Q: What chemical problem does this site on a bacterial AAA+ ATPase domain-containing protein pose?

A: It mixes hydrophobic side chains with histidines and charged loops, so a binder must cover greasy surface without stranding polar groups away from water. Every structure and outcome here is computed, not measured.

Q: The target sequence is: MDTMKRNLQKHILEDLPKKIVLISGPRQTGKTTISKQLCDQFDYFNYDSGEDRLAIRQKRWDRSKLLIIFDELHKMKQWKRWLKGVFDTEGIPPQILVTGSAKLDIHKRVGDSLAGRYFQYRLHPLDLKEIHQFLNVKIEDGFNTLWHCSGFPEPFLEGSRTYYRRWRRSHIDIILRQDLIDLSSVRDIESVQTLVLLLSQRTGSTVSYANLARDLDRDPNTIKRWLQLLENLYIIYRVTPYSKNVARSLKKEPKFYFYDHALIEDEGARLENIVANALKKELHFLEDTQGIKGALHYLRTKDGQELDFLVTLDGVPTHLIEVKMGDDKPAYGFRHFSKLFPDAMHFQVVKNLLRDTSLPNGLFIKQVIPWLAELSLLTK

The starting 66-residue minibinder, our first reference, is: MNIRQLIARLKWLIRIYEFLRDGDPDSEDDDFALNFEGLFDGDPTIETAAEEIRETARELRRALAQ

In silico complex, binder last:
Amino acid sequence: MDTMKRNLQKHILEDLPKKIVLISGPRQTGKTTISKQLCDQFDYFNYDSGEDRLAIRQKRWDRSKLLIIFDELHKMKQWKRWLKGVFDTEGIPPQILVTGSAKLDIHKRVGDSLAGRYFQYRLHPLDLKEIHQFLNVKIEDGFNTLWHCSGFPEPFLEGSRTYYRRWRRSHIDIILRQDLIDLSSVRDIESVQTLVLLLSQRTGSTVSYANLARDLDRDPNTIKRWLQLLENLYIIYRVTPYSKNVARSLKKEPKFYFYDHALIEDEGARLENIVANALKKELHFLEDTQGIKGALHYLRTKDGQELDFLVTLDGVPTHLIEVKMGDDKPAYGFRHFSKLFPDAMHFQVVKNLLRDTSLPNGLFIKQVIPWLAELSLLTK
Amino acid sequence: MNIRQLIARLKWLIRIYEFLRDGDPDSEDDDFALNFEGLFDGDPTIETAAEEIRETARELRRALAQ
Repeated sequence: MDTMKRNLQKHILEDLPKKIVLISGPRQTGKTTISKQLCDQFDYFNYDSGEDRLAIRQKRWDRSKLLIIFDELHKMKQWKRWLKGVFDTEGIPPQILVTGSAKLDIHKRVGDSLAGRYFQYRLHPLDLKEIHQFLNVKIEDGFNTLWHCSGFPEPFLEGSRTYYRRWRRSHIDIILRQDLIDLSSVRDIESVQTLVLLLSQRTGSTVSYANLARDLDRDPNTIKRWLQLLENLYIIYRVTPYSKNVARSLKKEPKFYFYDHALIEDEGARLENIVANALKKELHFLEDTQGIKGALHYLRTKDGQELDFLVTLDGVPTHLIEVKMGDDKPAYGFRHFSKLFPDAMHFQVVKNLLRDTSLPNGLFIKQVIPWLAELSLLTK
Repeated sequence: MNIRQLIARLKWLIRIYEFLRDGDPDSEDDDFALNFEGLFDGDPTIETAAEEIRETARELRRALAQ
């Protein structure tokens, strides 16, 4: 893996002198690579190494180094309490960076022993902004490679569809056979693999737990638990319907999207997933770098009017987005939802579009490739 | 928060206030307005929505004075 700059790198560098930095994200997104690129005066430990586990527990690191990197530290029992003790007794320097391929989300545990001592960053696969800016790839070529090979750095940089397909098999298999087994009592890996396949065929549609349970011959609660595990392992994420109090929102089921959009065979669903991934990544970027809490939802009425995405920033709806392969006519859902959200930006993003159009009612019909390359959810 | 964001927040809070004052909870359109996640700690009342409106308006005035 060549040296590769990421949009988070400068923000991580700014925070390391101030607090512990945690980086989480999907396996193989380049967390270790970015960590080792931050400075050349570092010491590195991986908790998966027996020698490194002993060195960590005995606090045997080089105090003359500016940076200490603890990879997979979350596999250590009570790692947050241990790290709190290190930080409280030794301070900075050395700067401390922790990386992990499972969710490091502290709100999943009762009591946060690291509270007030860290900043968290979520590293996503490459997006078109990063590809254009940091790899000096033309946006059309970058999008074509994303389309066929995913945003995961290894298959993206190879650029071969065959390499991606081989990589994809091992990537999913490693997560399910190693990480899932470590996180849960689940042992029916083949049925979970079948669940992943069924989900990829339903991307962009709402998920019926009952239908999935029937297809897999399982209890619906088992399917709900497996879906949560797949989310914790960064295979999928959910997008929930917007609006309704909690009691009313239960009438609509979530949609699931993949961090690896290239897994999806249906081209319309793959495009929708690429857009969802770009939006989710931008929202995480805004939260992690600026503390702006964003959310991604879909819009659907009882009579079936739908728009693919609504974005909120700090609770306020800001963007309505519809994704099309080639249709340059306004999606019908804008007739209803534009009136409900008149102060949001309204975009229809289209893969096969000859030219951008701005309609008098405020709808922008945009070529998806430049739109993704310039995506910013904070417009002035 | 920049001026555009403050204006958008203010307009959205006013819509929530109007729903709390006059809304029909069975209306699908008002159901979309009931999503106040990220704006309030728990369910808003007419009084807490009005307070948020006033706070947002004051913040907007400060931003415009700069």

Should I expect Asp29Tyr, Asp31Trp and Leu39Tyr together to leave binding intact, or change it?

A: Change it, for the worse, in the prediction. In the reference, binder Asp29 hydrogen-bonds to target His336 and rests against Leu340, while binder Asp31 and Leu39 meet target Lys244 and Gly315. Three aromatics may crowd these spots, but the variant has no reliable pose to show it.

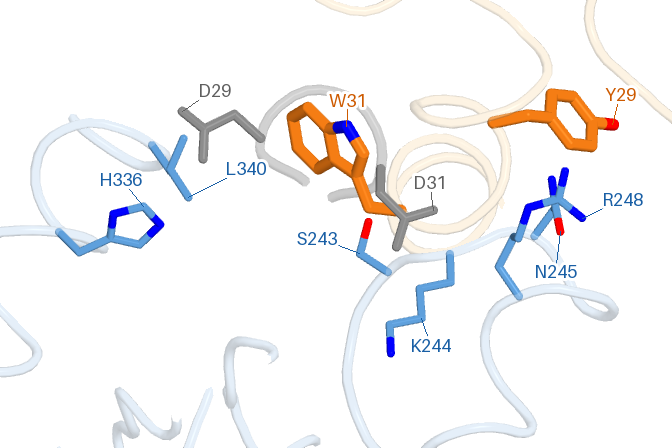
Asp31Trp and Asp29Tyr are overlaid on the reference pose, old side chains gray and new ones orange, with target residues including Lys244 and His336 in blue. Throughout, dashed lines are the polar contacts of just the one model drawn; the text follows the consensus of the predictions, so the two can differ.

Q: Estimate whether Glu28Asp with Gly38Glu improves, impairs or maintains binding.

A: Likely impairs. Binder Glu28 lies against target Thr301 and Lys302, hydrogen-bonding to the latter's backbone. Binder Gly38 grazes target Asp314, which might repel a glutamate. The variant's placement is uncertain, and either replacement could be responsible.

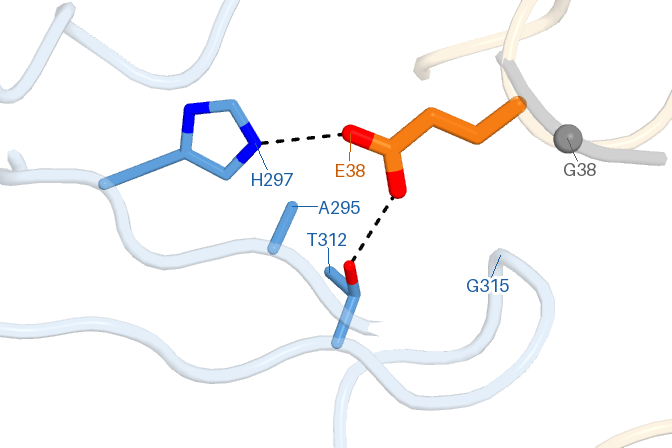
Gly38Glu is shown with target Ala295, His297, Thr312 and Gly315.

Q: Is binding better after Arg15Met, Glu28Gly and Phe32Trp, or not?

A: Not better; it is predicted to be worse, with no dependable pose. Methionine and glycine cannot make the side-chain hydrogen bonds that binder Arg15 and Glu28 offer the target backbone at Leu340 and Lys302. Tryptophan may also be too large for Phe32's place among target Tyr242, Leu299, Thr301, Phe337 and Leu340.

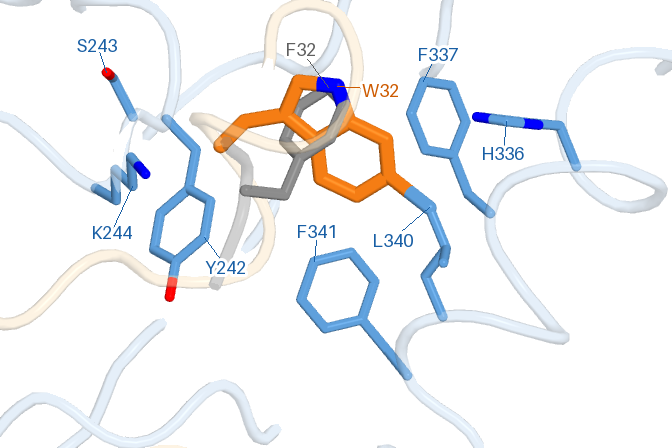
Phe32Trp is shown with target Tyr242, Phe337 and Leu340.

Q: Is combining Ala8Pro, Lys11Glu and Glu37Asn harmful or helpful?

A: Harmful, the prediction suggests. Binder Ala8 and Glu37 only brush the target, but proline could disrupt the first helix, and Lys11Glu reverses a charge that pairs with target Asp343. Without a trustworthy pose, both explanations remain inferences.

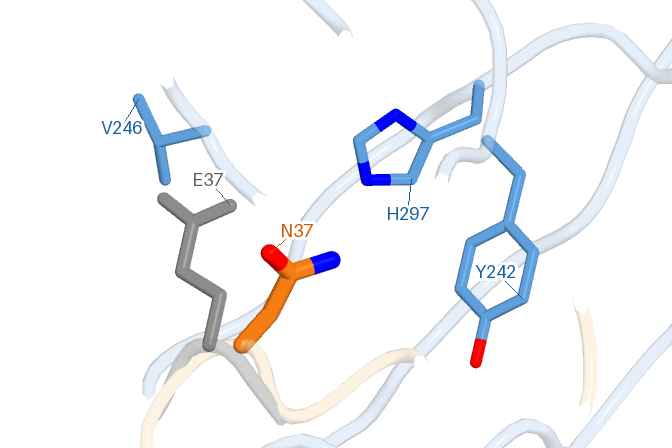
Glu37Asn is shown with target Tyr242, Val246 and His297.

Q: Imagine a variant differing from the reference only by Arg15Tyr, Leu34Tyr and Glu37His. How would its affinity compare?

A: Lower predicted affinity. Binder Leu34 has no steady contact and Glu37 hardly any, so losing Arg15's bond to target Leu340 is one plausible cause. The variant's own contacts are unresolved.

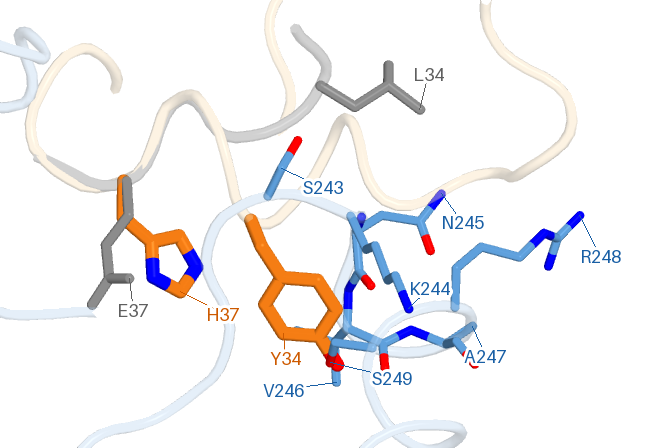
Leu34Tyr and Glu37His are overlaid on the reference pose beside target Ser243 through Ser249.

Q: Should I expect Glu28Asp alone to leave binding intact, or change it?

A: Expect a change for the worse, and no reliable pose. Aspartate keeps the charge but is one methylene shorter, suggesting that the binder needs glutamate's reach to engage target Thr301 and Lys302.

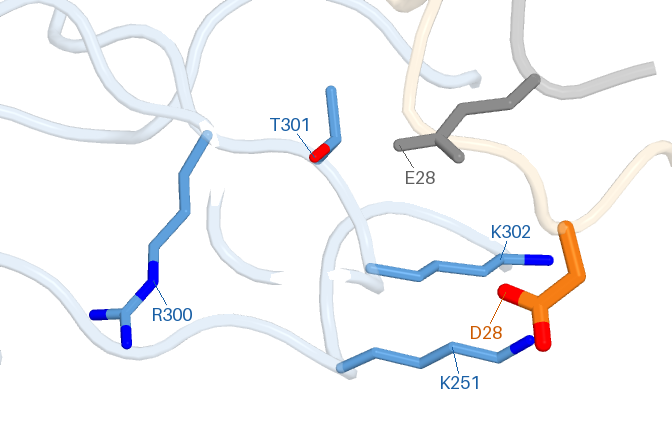
Glu28Asp is overlaid on the reference pose near target Arg300, Thr301 and Lys302.

Q: Would you estimate that Ala33Ile improves, impairs or maintains binding?

A: Likely improves, and this variant becomes the reference. Ala33, in the binder's second helix, has no steady contact, whereas isoleucine reaches target Leu340. The added hydrophobic packing seems to outweigh a lost contact between binder Phe32 and target Tyr242.

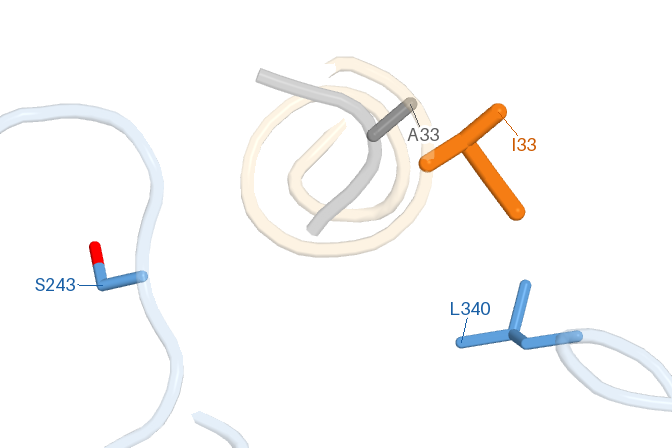
Ala33Ile is shown with target Ser243 and Leu340.

Q: Is binding better after Met1Arg, Trp12Glu and Asp30Gln?

A: No, it is predicted to be far worse. Binder Met1 only skims target Asp314, but Trp12 covers target Val316, Pro317 and Phe341, and Asp30 forms a salt bridge with target Lys244. Putting a carboxylate on that hydrophobic patch is probably costly, though the pose is uncertain and no replacement is isolated.

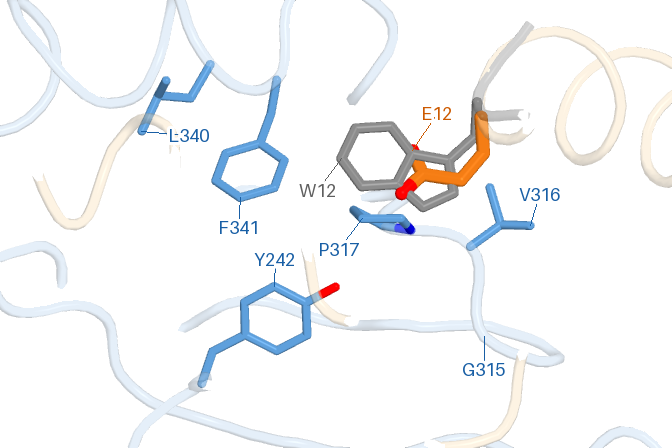
Trp12Glu is overlaid on the reference pose near target Val316, Pro317 and Phe341.

Q: Is Gln5Leu harmful or helpful?

A: Helpful, as modelled, so it carries forward. Gln5, in the binder's first helix, contacts target Leu378. Leucine keeps that contact and adds target Ile292 and Leu313, an aliphatic cluster that presumably suits it better than a polar amide.

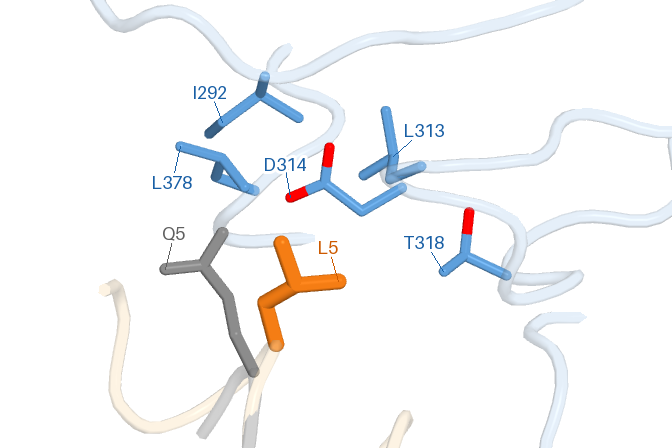
Gln5Leu is shown with target Ile292, Leu313 and Leu378.

Q: Imagine this reference with only Asp29Leu added. How would its affinity compare?

A: Far lower computed affinity. Leucine still touches target Leu340 but loses the hydrogen bond to His336. Binder Leu5 and Ile33 also lose target Ile292 and Leu340, respectively. Gains elsewhere, including binder Lys11's salt bridge to target Asp343, do not compensate. This position appears to need a short hydrogen-bonding side chain.

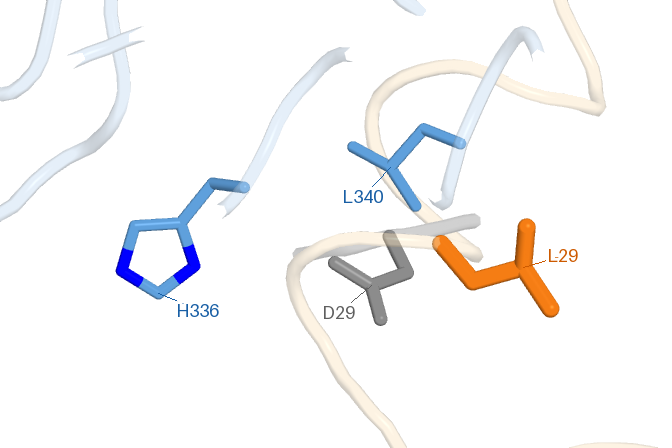
Asp29Leu is shown with target His336 and Leu340.

Q: Should I expect Asn2Met with Trp12Gln to leave binding intact, or change it?

A: Change it, and much for the worse, by prediction. Binder position 2 just grazes target Leu378 either way. Gln12 retains target Pro317 but loses Val316 and Phe341, and binder Leu5 slips off target Ile292. Since glutamine is neutral, losing the broad ring may be what hurts both Trp12 variants, although neither isolates it.

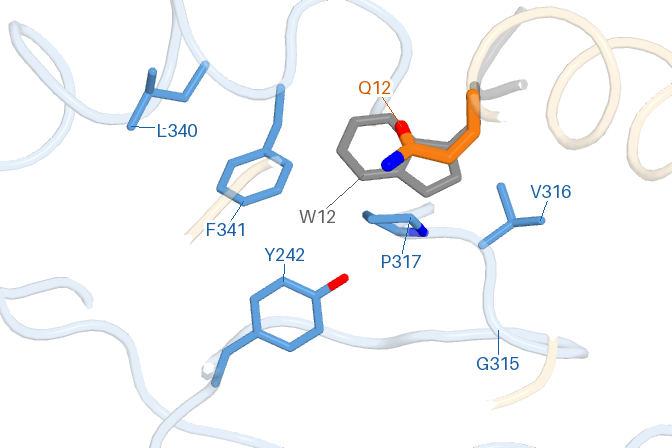
Trp12Gln is shown with target Val316, Pro317 and Phe341.

Q: Estimate whether Phe32Met improves, impairs or maintains binding.

A: Likely impairs, severely. Binder Phe32 fits among target Leu299, Thr301, Phe337 and Leu340. Methionine keeps only Phe337 of these and picks up target Tyr242. Hydrophobicity alone seems insufficient; the ring's shape probably matters.

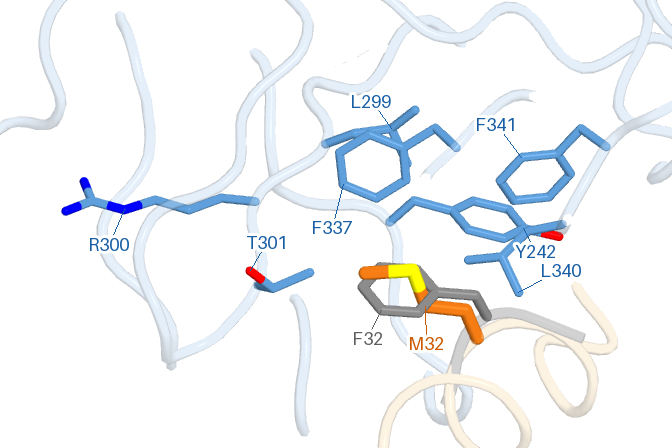
Phe32Met is shown with target Tyr242, Leu299, Thr301, Phe337 and Leu340.

Q: Is binding better after Arg4Ser and Phe36Thr, or not?

A: Predicted to be better, yes, and both join the reference. Where binder Arg4 leans on target Thr379, serine hydrogen-bonds to it. Loop position 36 has little contact before or after, but neighbouring Asn35 gains a hydrogen bond from its backbone to target Tyr242. Either replacement could account for the gain.

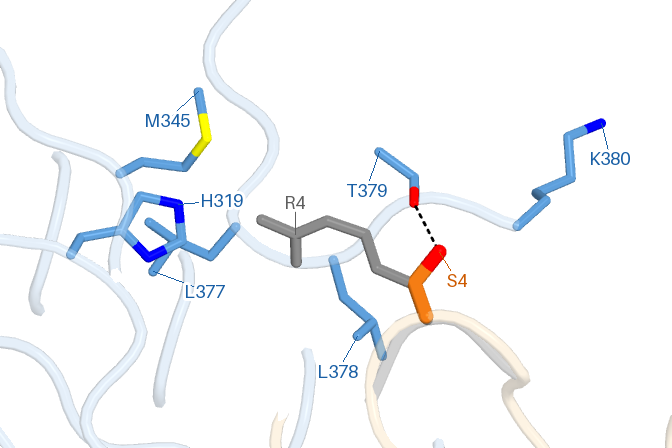
Arg4Ser is shown with target Leu378, Thr379 and Lys380.

Q: Is combining Asp30Gly, Asn35Ala and Glu37Asp harmful or helpful?

A: Helpful, according to the prediction, and all three are kept. In the binder's loop, Asp37 preserves Glu37's hydrogen bonds to target His297 and Thr312 and adds packing against Tyr242 and His297. Binder Ala35 still lies along target Tyr242, Ser243 and Lys244, without the backbone hydrogen bond. Binder Gly30 gives up a salt bridge to target Arg248, while the backbone of binder Pro25 gains a bond to target Lys244. Smaller residues may let this region settle closer, but such mixed changes don't single out a cause.

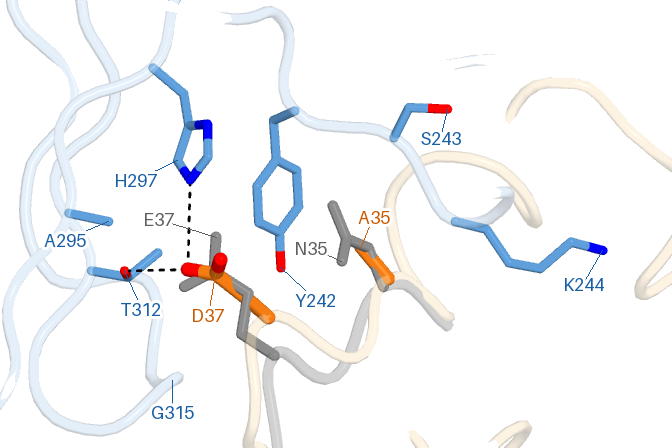
Glu37Asp and Asn35Ala are shown with target Tyr242, Lys244, His297 and Thr312.

Q: Which design ranks best overall?

A: The one carrying Arg4Ser, Gln5Leu, Asp30Gly, Ala33Ile, Asn35Ala, Phe36Thr and Glu37Asp. It ranks far above the start, and its interface is predicted with confidence.

Its sequence is: MNISLLIARLKWLIRIYEFLRDGDPDSEDGDFILATDGLFDGDPTIETAAEEIRETARELRRALAQ

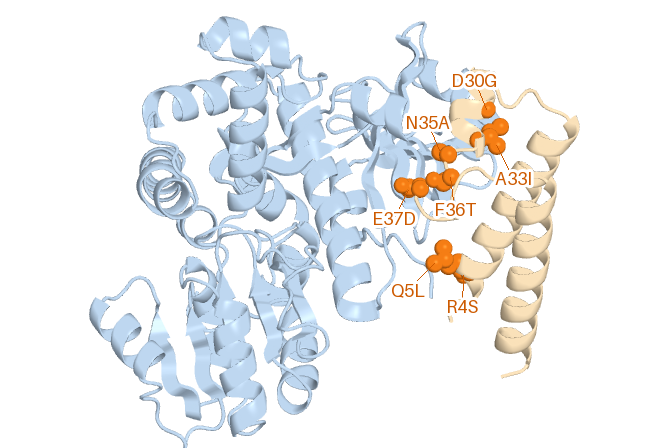
The whole complex shows the target in pale blue and the binder in pale orange, with side chains that differ from the start as orange spheres.

Q: What does this target want from a binder?

A: The predictions favor well-fitted hydrophobic side chains: binder Leu5 on target Ile292, Leu313 and Leu378; Trp12 across target Val316, Pro317 and Phe341; Phe32 against target Leu299 and Phe337; and Ile33 on target Leu340.

Around these, they favor polar groups of suitable length, most clearly binder Glu28 for the target's Lys302 backbone and Asp29 for target His336. With support only from combined replacements, they also favor Ser4 by target Thr379, Arg15 by the target's Leu340 backbone, and Asp37 by target His297 and Thr312.

They disfavor shortening binder Glu28, making Asp29 hydrophobic, trading Phe32's ring for a flexible chain and, probably, putting a polar side chain in place of Trp12.